User: Which surface of the Raineyella ribosomal protein S18 acetylase RimI does this 94-residue minibinder cover?

Target: MATDADVPEIVRLKALIMTSSYPIEVDLDGHPEWPDRAAAGIRDMLEHPDYTFFVSDGEDGRLAGCISAGITHHVPGPEWGPRHAYVADMCVDESRRGQGLGRALMEAALVWCRQRGAQSARLDATPGAVAIYQRLGFDRSADDLFPAMRRLL

Starting binder: GERHRFRVRVPRDDAPSFAAAAAALVAEEPDLSFVEASDDPDDPDALSFEFEVESDDELISFVAQDGNTLFVIVIEKDPETGEWDADLFTFKLS

In silico complex, binder last:
Amino acid sequence: MATDADVPEIVRLKALIMTSSYPIEVDLDGHPEWPDRAAAGIRDMLEHPDYTFFVSDGEDGRLAGCISAGITHHVPGPEWGPRHAYVADMCVDESRRGQGLGRALMEAALVWCRQRGAQSARLDATPGAVAIYQRLGFDRSADDLFPAMRRLL
Amino acid sequence: GERHRFRVRVPRDDAPSFAAAAAALVAEEPDLSFVEASDDPDDPDALSFEFEVESDDELISFVAQDGNTLFVIVIEKDPETGEWDADLFTFKLS
Repeated sequence: MATDADVPEIVRLKALIMTSSYPIEVDLDGHPEWPDRAAAGIRDMLEHPDYTFFVSDGEDGRLAGCISAGITHHVPGPEWGPRHAYVADMCVDESRRGQGLGRALMEAALVWCRQRGAQSARLDATPGAVAIYQRLGFDRSADDLFPAMRRLL
Repeated sequence: GERHRFRVRVPRDDAPSFAAAAAALVAEEPDLSFVEASDDPDDPDALSFEFEVESDDELISFVAQDGNTLFVIVIEKDPETGEWDADLFTFKLS
């Protein structure tokens, strides 16, 4: 699991993925405060018992990849429990892609979530990653019954 | 399905924990069997654990656990050589 010492590298990996893989333009140069805000956000997550990061070491003191997991709390139903999970911040260094690291990070996150009583895990995929997550066992069947909705606040 | 042998390189410091986790995994996975453990020919600080798996898939993973240590084994066929390569990833859960 990640520690405070990993935070600068998690920020680096996150910036890389946002500027290379997101389907929208991300203007990090116009937001020089963002690295400090990201670091503070990650540190807050690491202090919270419902969140964690898993990391994998790369070369020269850098990280090869990371993933975050968060436990979400809900009113239970008759046939579903109160705990579920949200997986995010999947970042794998481009030089390490195709070596199974993304699968390994996801498996670690899902074990962590299951041990905390989560009955399901959700994520938001970039369009280019949908097939990757389907091979990891995610599907989109719930969207037909419970469509995702968003409003900016 | 098809049977494939693969080897997992395990640092010697992790080998007792990995062996315990792998034994539990093999007991639960009917398509996975343990073949042998030996010194790693390329790394004096590692052991090589050989397994055999029956699968039609070209990418396979196994998750094994001993206490708070998680071992993730990812096995895939190298498209250039046709050989099956295994990678080990180790995580602490707490």

Expert: Three binder strands lie across the target helix that includes L101 through Q115, and reach the target's F54 and M1. This surface combines nonpolar residues such as A104, A108 and V111 with the charged R103 and E107. Every structure and binding outcome here comes from computation, not experiment. Each candidate is built on the best design so far, the baseline, and compared with it.

User: Do V63L and F91H give better predicted affinity than the starting design has?

Expert: No, far poorer predicted affinity, so both are dropped. L63 still meets target E107, but H91 keeps only F54 and A108, losing A104 and L105. Binder L59 also loses R103, and S61 its hydrogen bond to E107. Polar histidine probably suits the nonpolar patch poorly, though neither mutation is isolated.

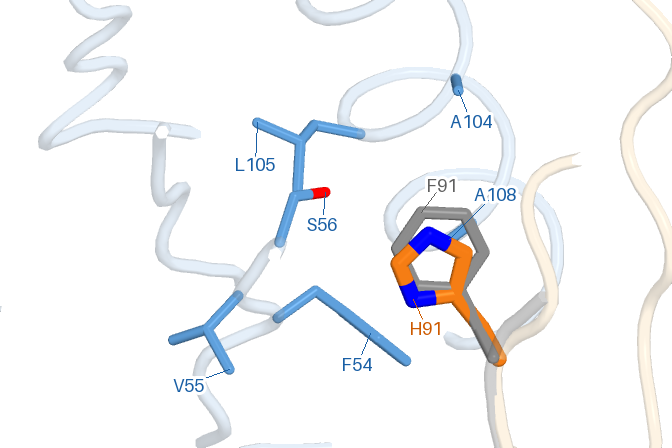
F91H near target F54, A104, L105 and A108, with the old side chain gray, the new one orange and target residues blue. Dashes in these pictures mark polar contacts in a single prediction; only those that persist from model to model count as bonds in the text.

User: True or false: the P30D, T81D candidate and the baseline are predicted to bind about equally.

Expert: True, so the baseline stays. Both positions sit in binder loops, without lasting target contact before or after.

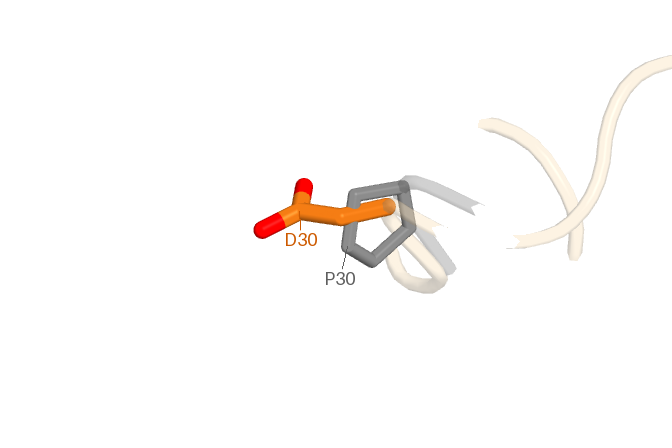
P30D, with no target residue close enough to draw.

User: Is modelled binding enhanced by S61T with V63L?

Expert: Yes, enhanced, and this becomes the baseline. On the binder's fourth strand, T61 keeps serine's packing and hydrogen bond with target R103 but loses the bond to E107, while L63 still rests against E107. The slightly larger side chains may fit these long target residues more snugly, but the contacts don't show why the pair helps.

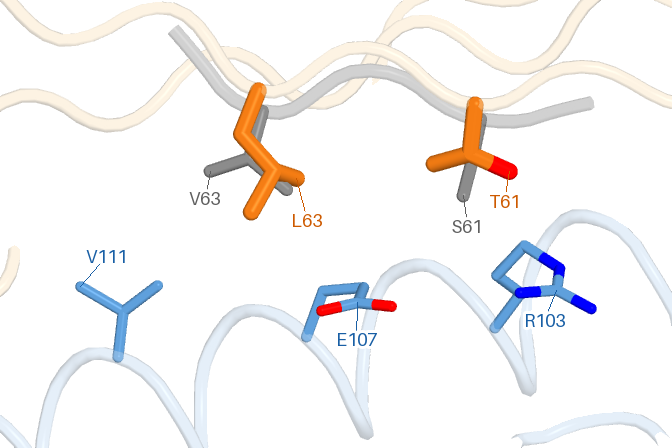
S61T and V63L beside target R103, E107 and V111.

User: I need predicted binding at least as good as the baseline's. Do L63E, E76K and L93F clear that bar?

Expert: No, the candidate falls far short and is discarded. Binder K76 gains a hydrogen bond to the target's G98 backbone, and Q65 one to Q115. F93 adds M1, W112 and Q115 to leucine's contacts with F54 and V111. E63 forms a salt bridge with R114, but puts negative charge beside E107, where leucine packs in the baseline. That repulsion may outweigh the gains.

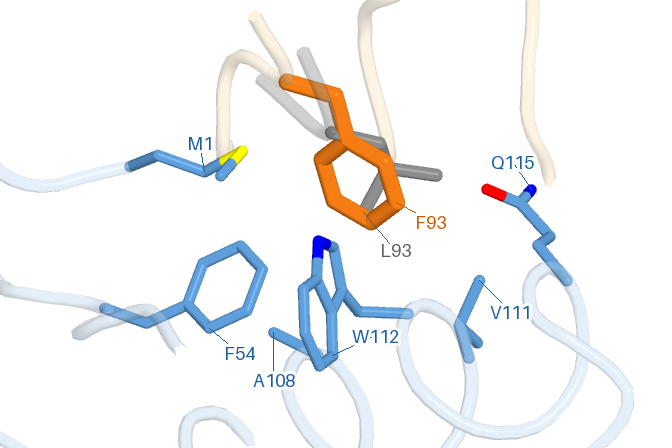
L93F among target M1, F54, V111, W112 and Q115.

User: Real talk, are L59Y, L70H and F89T bad news for binding?

Expert: Yes, predicted binding suffers badly, and the baseline stands. The candidate cannot be placed reliably, so its contacts are unknown. In the baseline, L59 grazes target R103, L70 covers A108 and V111, and F89 covers G100, L101 and A104. Polar replacements at 70 and 89 plausibly weaken that hydrophobic cover.

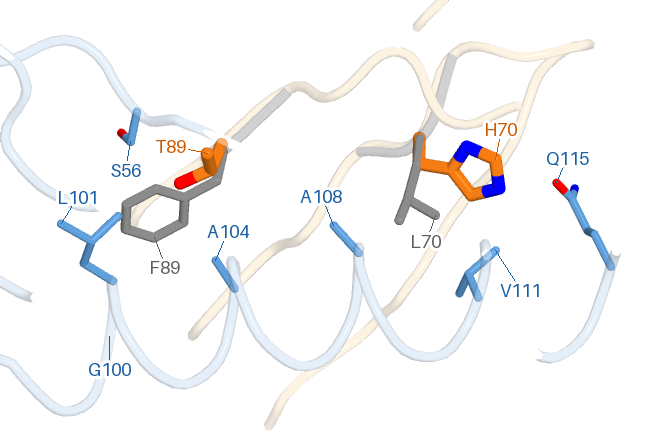
F89T and L70H laid onto the earlier design's pose, near target G100, L101, A104, A108 and V111.

User: Do L59T, L70F and L93A give better predicted affinity than the baseline has?

Expert: No, much poorer, and none is kept. The modelled placement is again too uncertain to read. Alanine may be too short to reach target F54 and V111 as L93 does, and phenylalanine may crowd L70's spot against A108 and V111. T59 replaces only a marginal contact with R103.

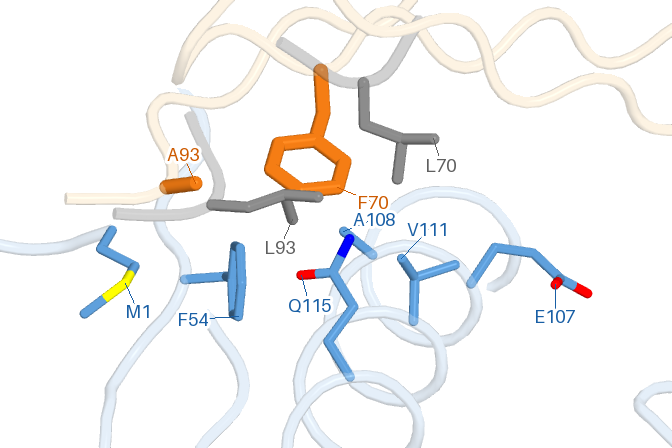
L93A and L70F near target F54, A108 and V111.

User: True or false: the L63N, F89W, F91Y candidate should bind about as well as the baseline.

Expert: False; it is predicted to bind worse and is set aside. N63 adds a hydrogen bond to target E107, and Y91 adds one to S56, both retaining their packing. W89 holds L101 and A104 but trades G100 for S56. The new bonds may not repay the cost of burying polar groups, or the larger rings may fit less well.

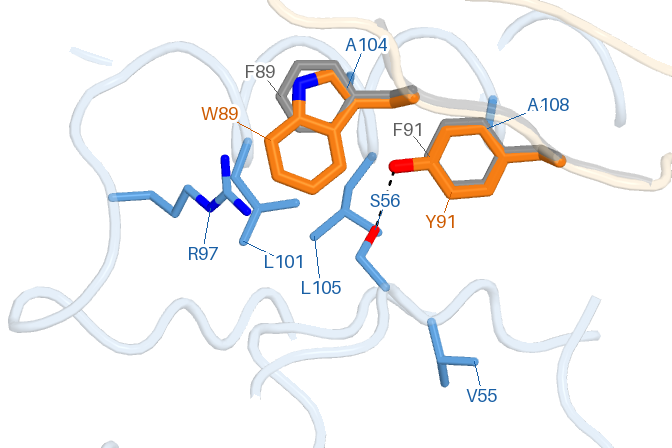
F91Y and F89W beside target S56, L101, A104, L105 and A108.

User: Is binding enhanced by L47Q, I60T and K92R?

Expert: No, computed binding is essentially unaltered, so the baseline remains. Binder strand positions 47 and 60 have no steady target partner in either design. R92 keeps lysine's hydrogen bond to target M1, which joins backbone to backbone and so needs no particular side chain.

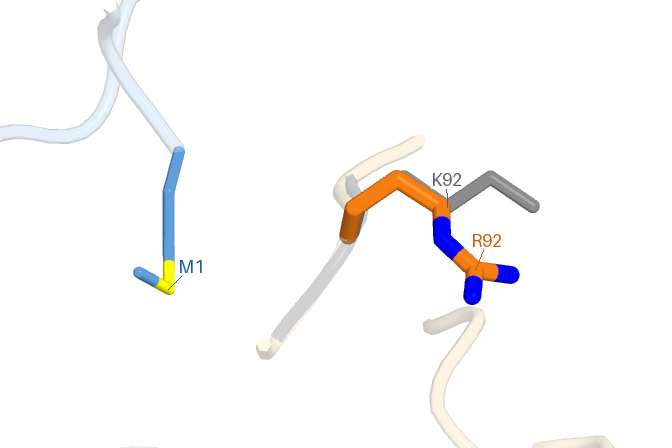
K92R beside target M1.

User: I need a candidate that at least equals the baseline. Does F34L with S38G qualify?

Expert: Yes, it matches the baseline in predicted binding, though it doesn't replace it. Both positions lie on the binder's second strand, and neither the old nor the new residues consistently touch the target.

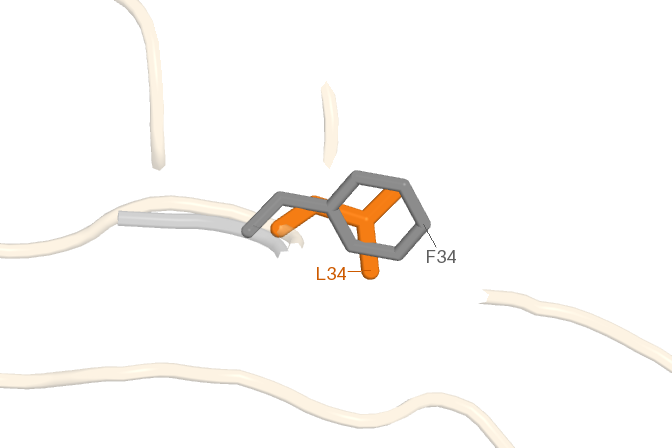
F34L, with no target residue within drawing range.

User: Frankly, do L63Y, V72Y and K92I hurt binding?

Expert: Yes, expected binding drops sharply, so they are rejected. Y63 still lies against target E107, and I92 preserves the backbone bond to M1. On the binder's fifth strand, Y72 extends valine's contact with A104 to R103 and E107. Two bulky rings around E107 may crowd the helix, although the contacts alone don't explain the loss.

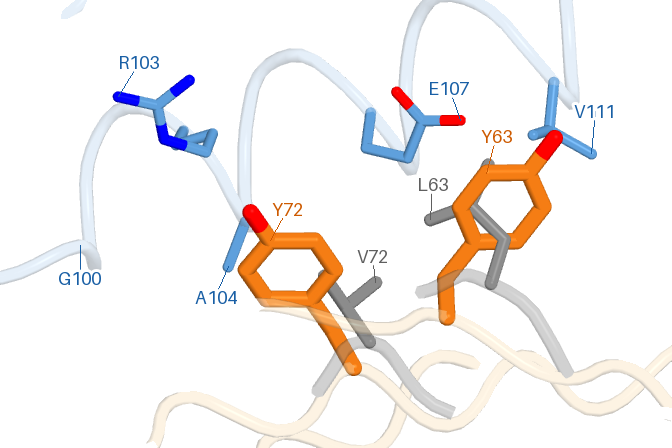
V72Y and L63Y against target R103, A104, E107 and V111.

User: Do L70I, V72K and F91L improve on the baseline's affinity?

Expert: No, predicted affinity is far poorer, and the baseline holds. No dependable arrangement of the complex emerges. Lysine could bury a charge where V72 meets target A104, leucine offers less surface than F91 to the patch around F54, and isoleucine reshapes the contact with A108 and V111. Any of these might contribute.

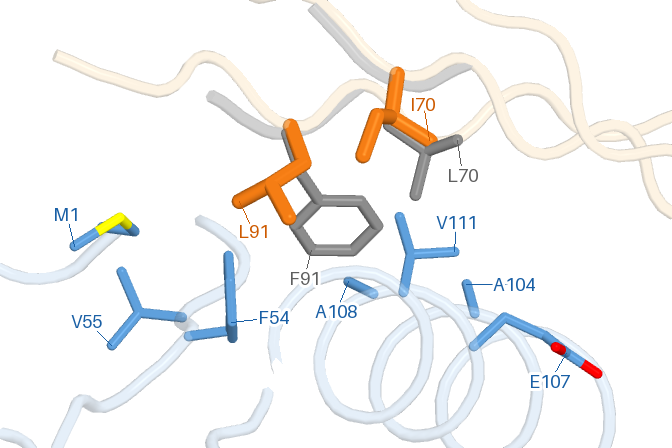
F91L and L70I laid onto the earlier design's pose, near target F54, A104, A108 and V111.

User: True or false: L59V, F89G and K92Q leave predicted binding about the same.

Expert: False; the candidate is predicted to bind worse and is not kept. V59 only brushes target R103, as leucine does, and Q92 retains the backbone bond to M1. G89 loses the ring's contacts with G100 and L101 and scarcely reaches A104, making that lost packing the likeliest cause.

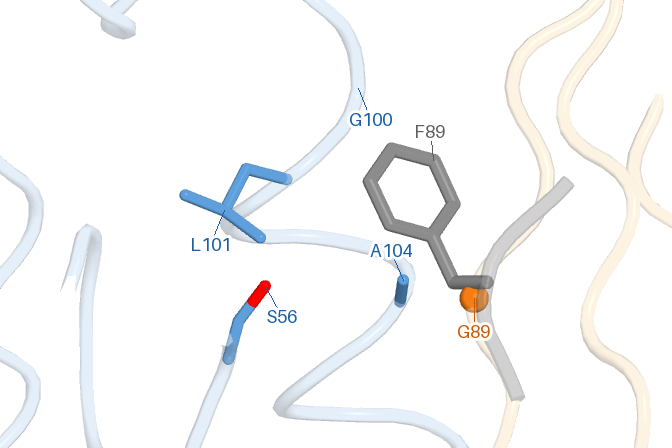
F89G near target G100, L101 and A104.

User: Is binding enhanced by V26L with S48T?

Expert: No, modelled binding is essentially unchanged, and so is the baseline. Position 26 in the binder's first helix and position 48 on its third strand make no persistent target contact either way.

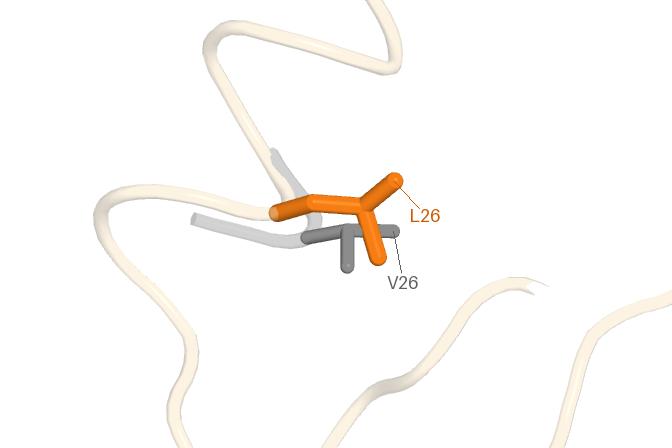
V26L, with no target residue near enough to show.

User: My bar is still the baseline. Does the L59E, E76Q, D87N candidate clear it?

Expert: Yes, it surpasses it in predicted binding and becomes the new baseline. E59 turns a glancing contact with target R103 into a salt bridge. Where E76 and D87 have no steady partners, Q76 skims the target's G98 to G100 loop and N87 hydrogen bonds to the Q99 backbone. Charge pairing and an amide donor plausibly both help, but their shares cannot be separated.

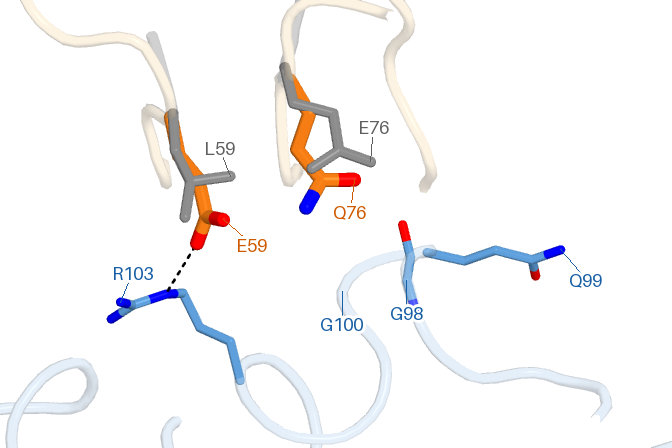
L59E and E76Q beside target G98, Q99, G100 and R103.

User: Plainly, are Q76Y, F91M and K92F bad news for binding?

Expert: Yes, predicted binding suffers greatly, so the baseline stays. Y76 loses the faint contact with the target loop. M91 keeps target A104, L105 and A108 but loses F54, while F92 maintains the backbone bond to M1. The missing aromatic contact may matter, though the other mutations could share the blame.

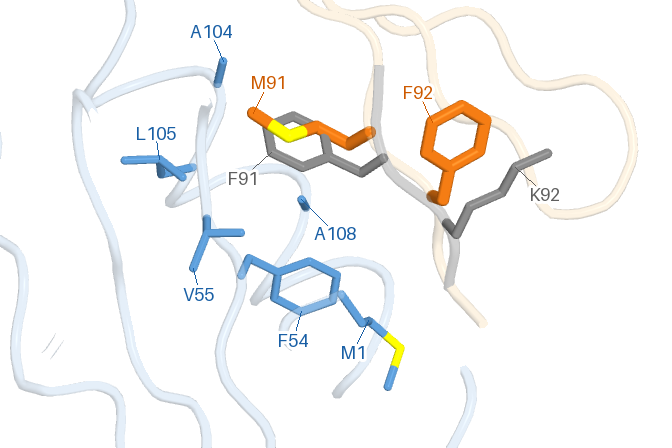
F91M and K92F near target M1, F54, A104, L105 and A108.

User: Which design is best overall, and what does this target want from a binder?

Expert: The best carries L59E, S61T, V63L, E76Q and D87N. It is predicted to bind better than the start, with a confidently modelled interface.

Final binder: GERHRFRVRVPRDDAPSFAAAAAALVAEEPDLSFVEASDDPDDPDALSFEFEVESDDEEITFLAQDGNTLFVIVIQKDPETGEWDANLFTFKLS

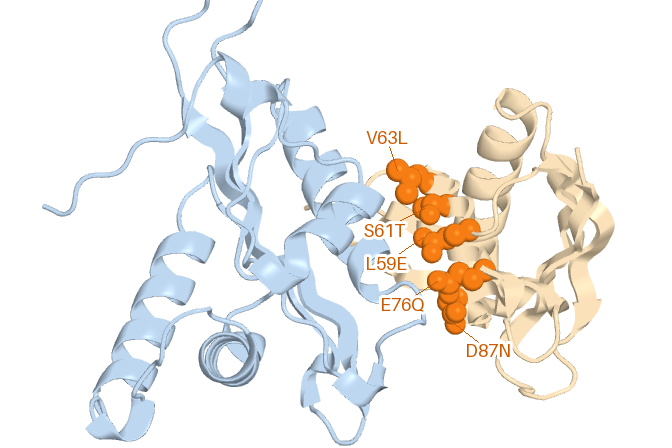
The whole final complex, with the target pale blue, the binder pale orange and side chains that differ from the start as orange spheres.

The predictions favor a hydrophobic center: binder F89 over target G100, L101 and A104, and F91 against F54, A104, L105 and A108. Leucines at binder positions 70 and 93 flank target V111, while compact valines at 72 and 74 meet A104 and G100.

Around that center, they favor binder glutamate at 59 and threonine at 61 for target R103, leucine at 63 against E107, and asparagine at 87 for the Q99 backbone. Binder position 92 holds target M1 through its backbone and accepts lysine or arginine.

Because the mutations come in groups, the warnings are inferences. The predictions argue against shrinking either phenylalanine or making it polar, placing bulk or charge at 72, and setting negative charge beside target E107. Extra contacts alone do not ensure better predicted binding, and the candidates changed only away from the interface make little difference.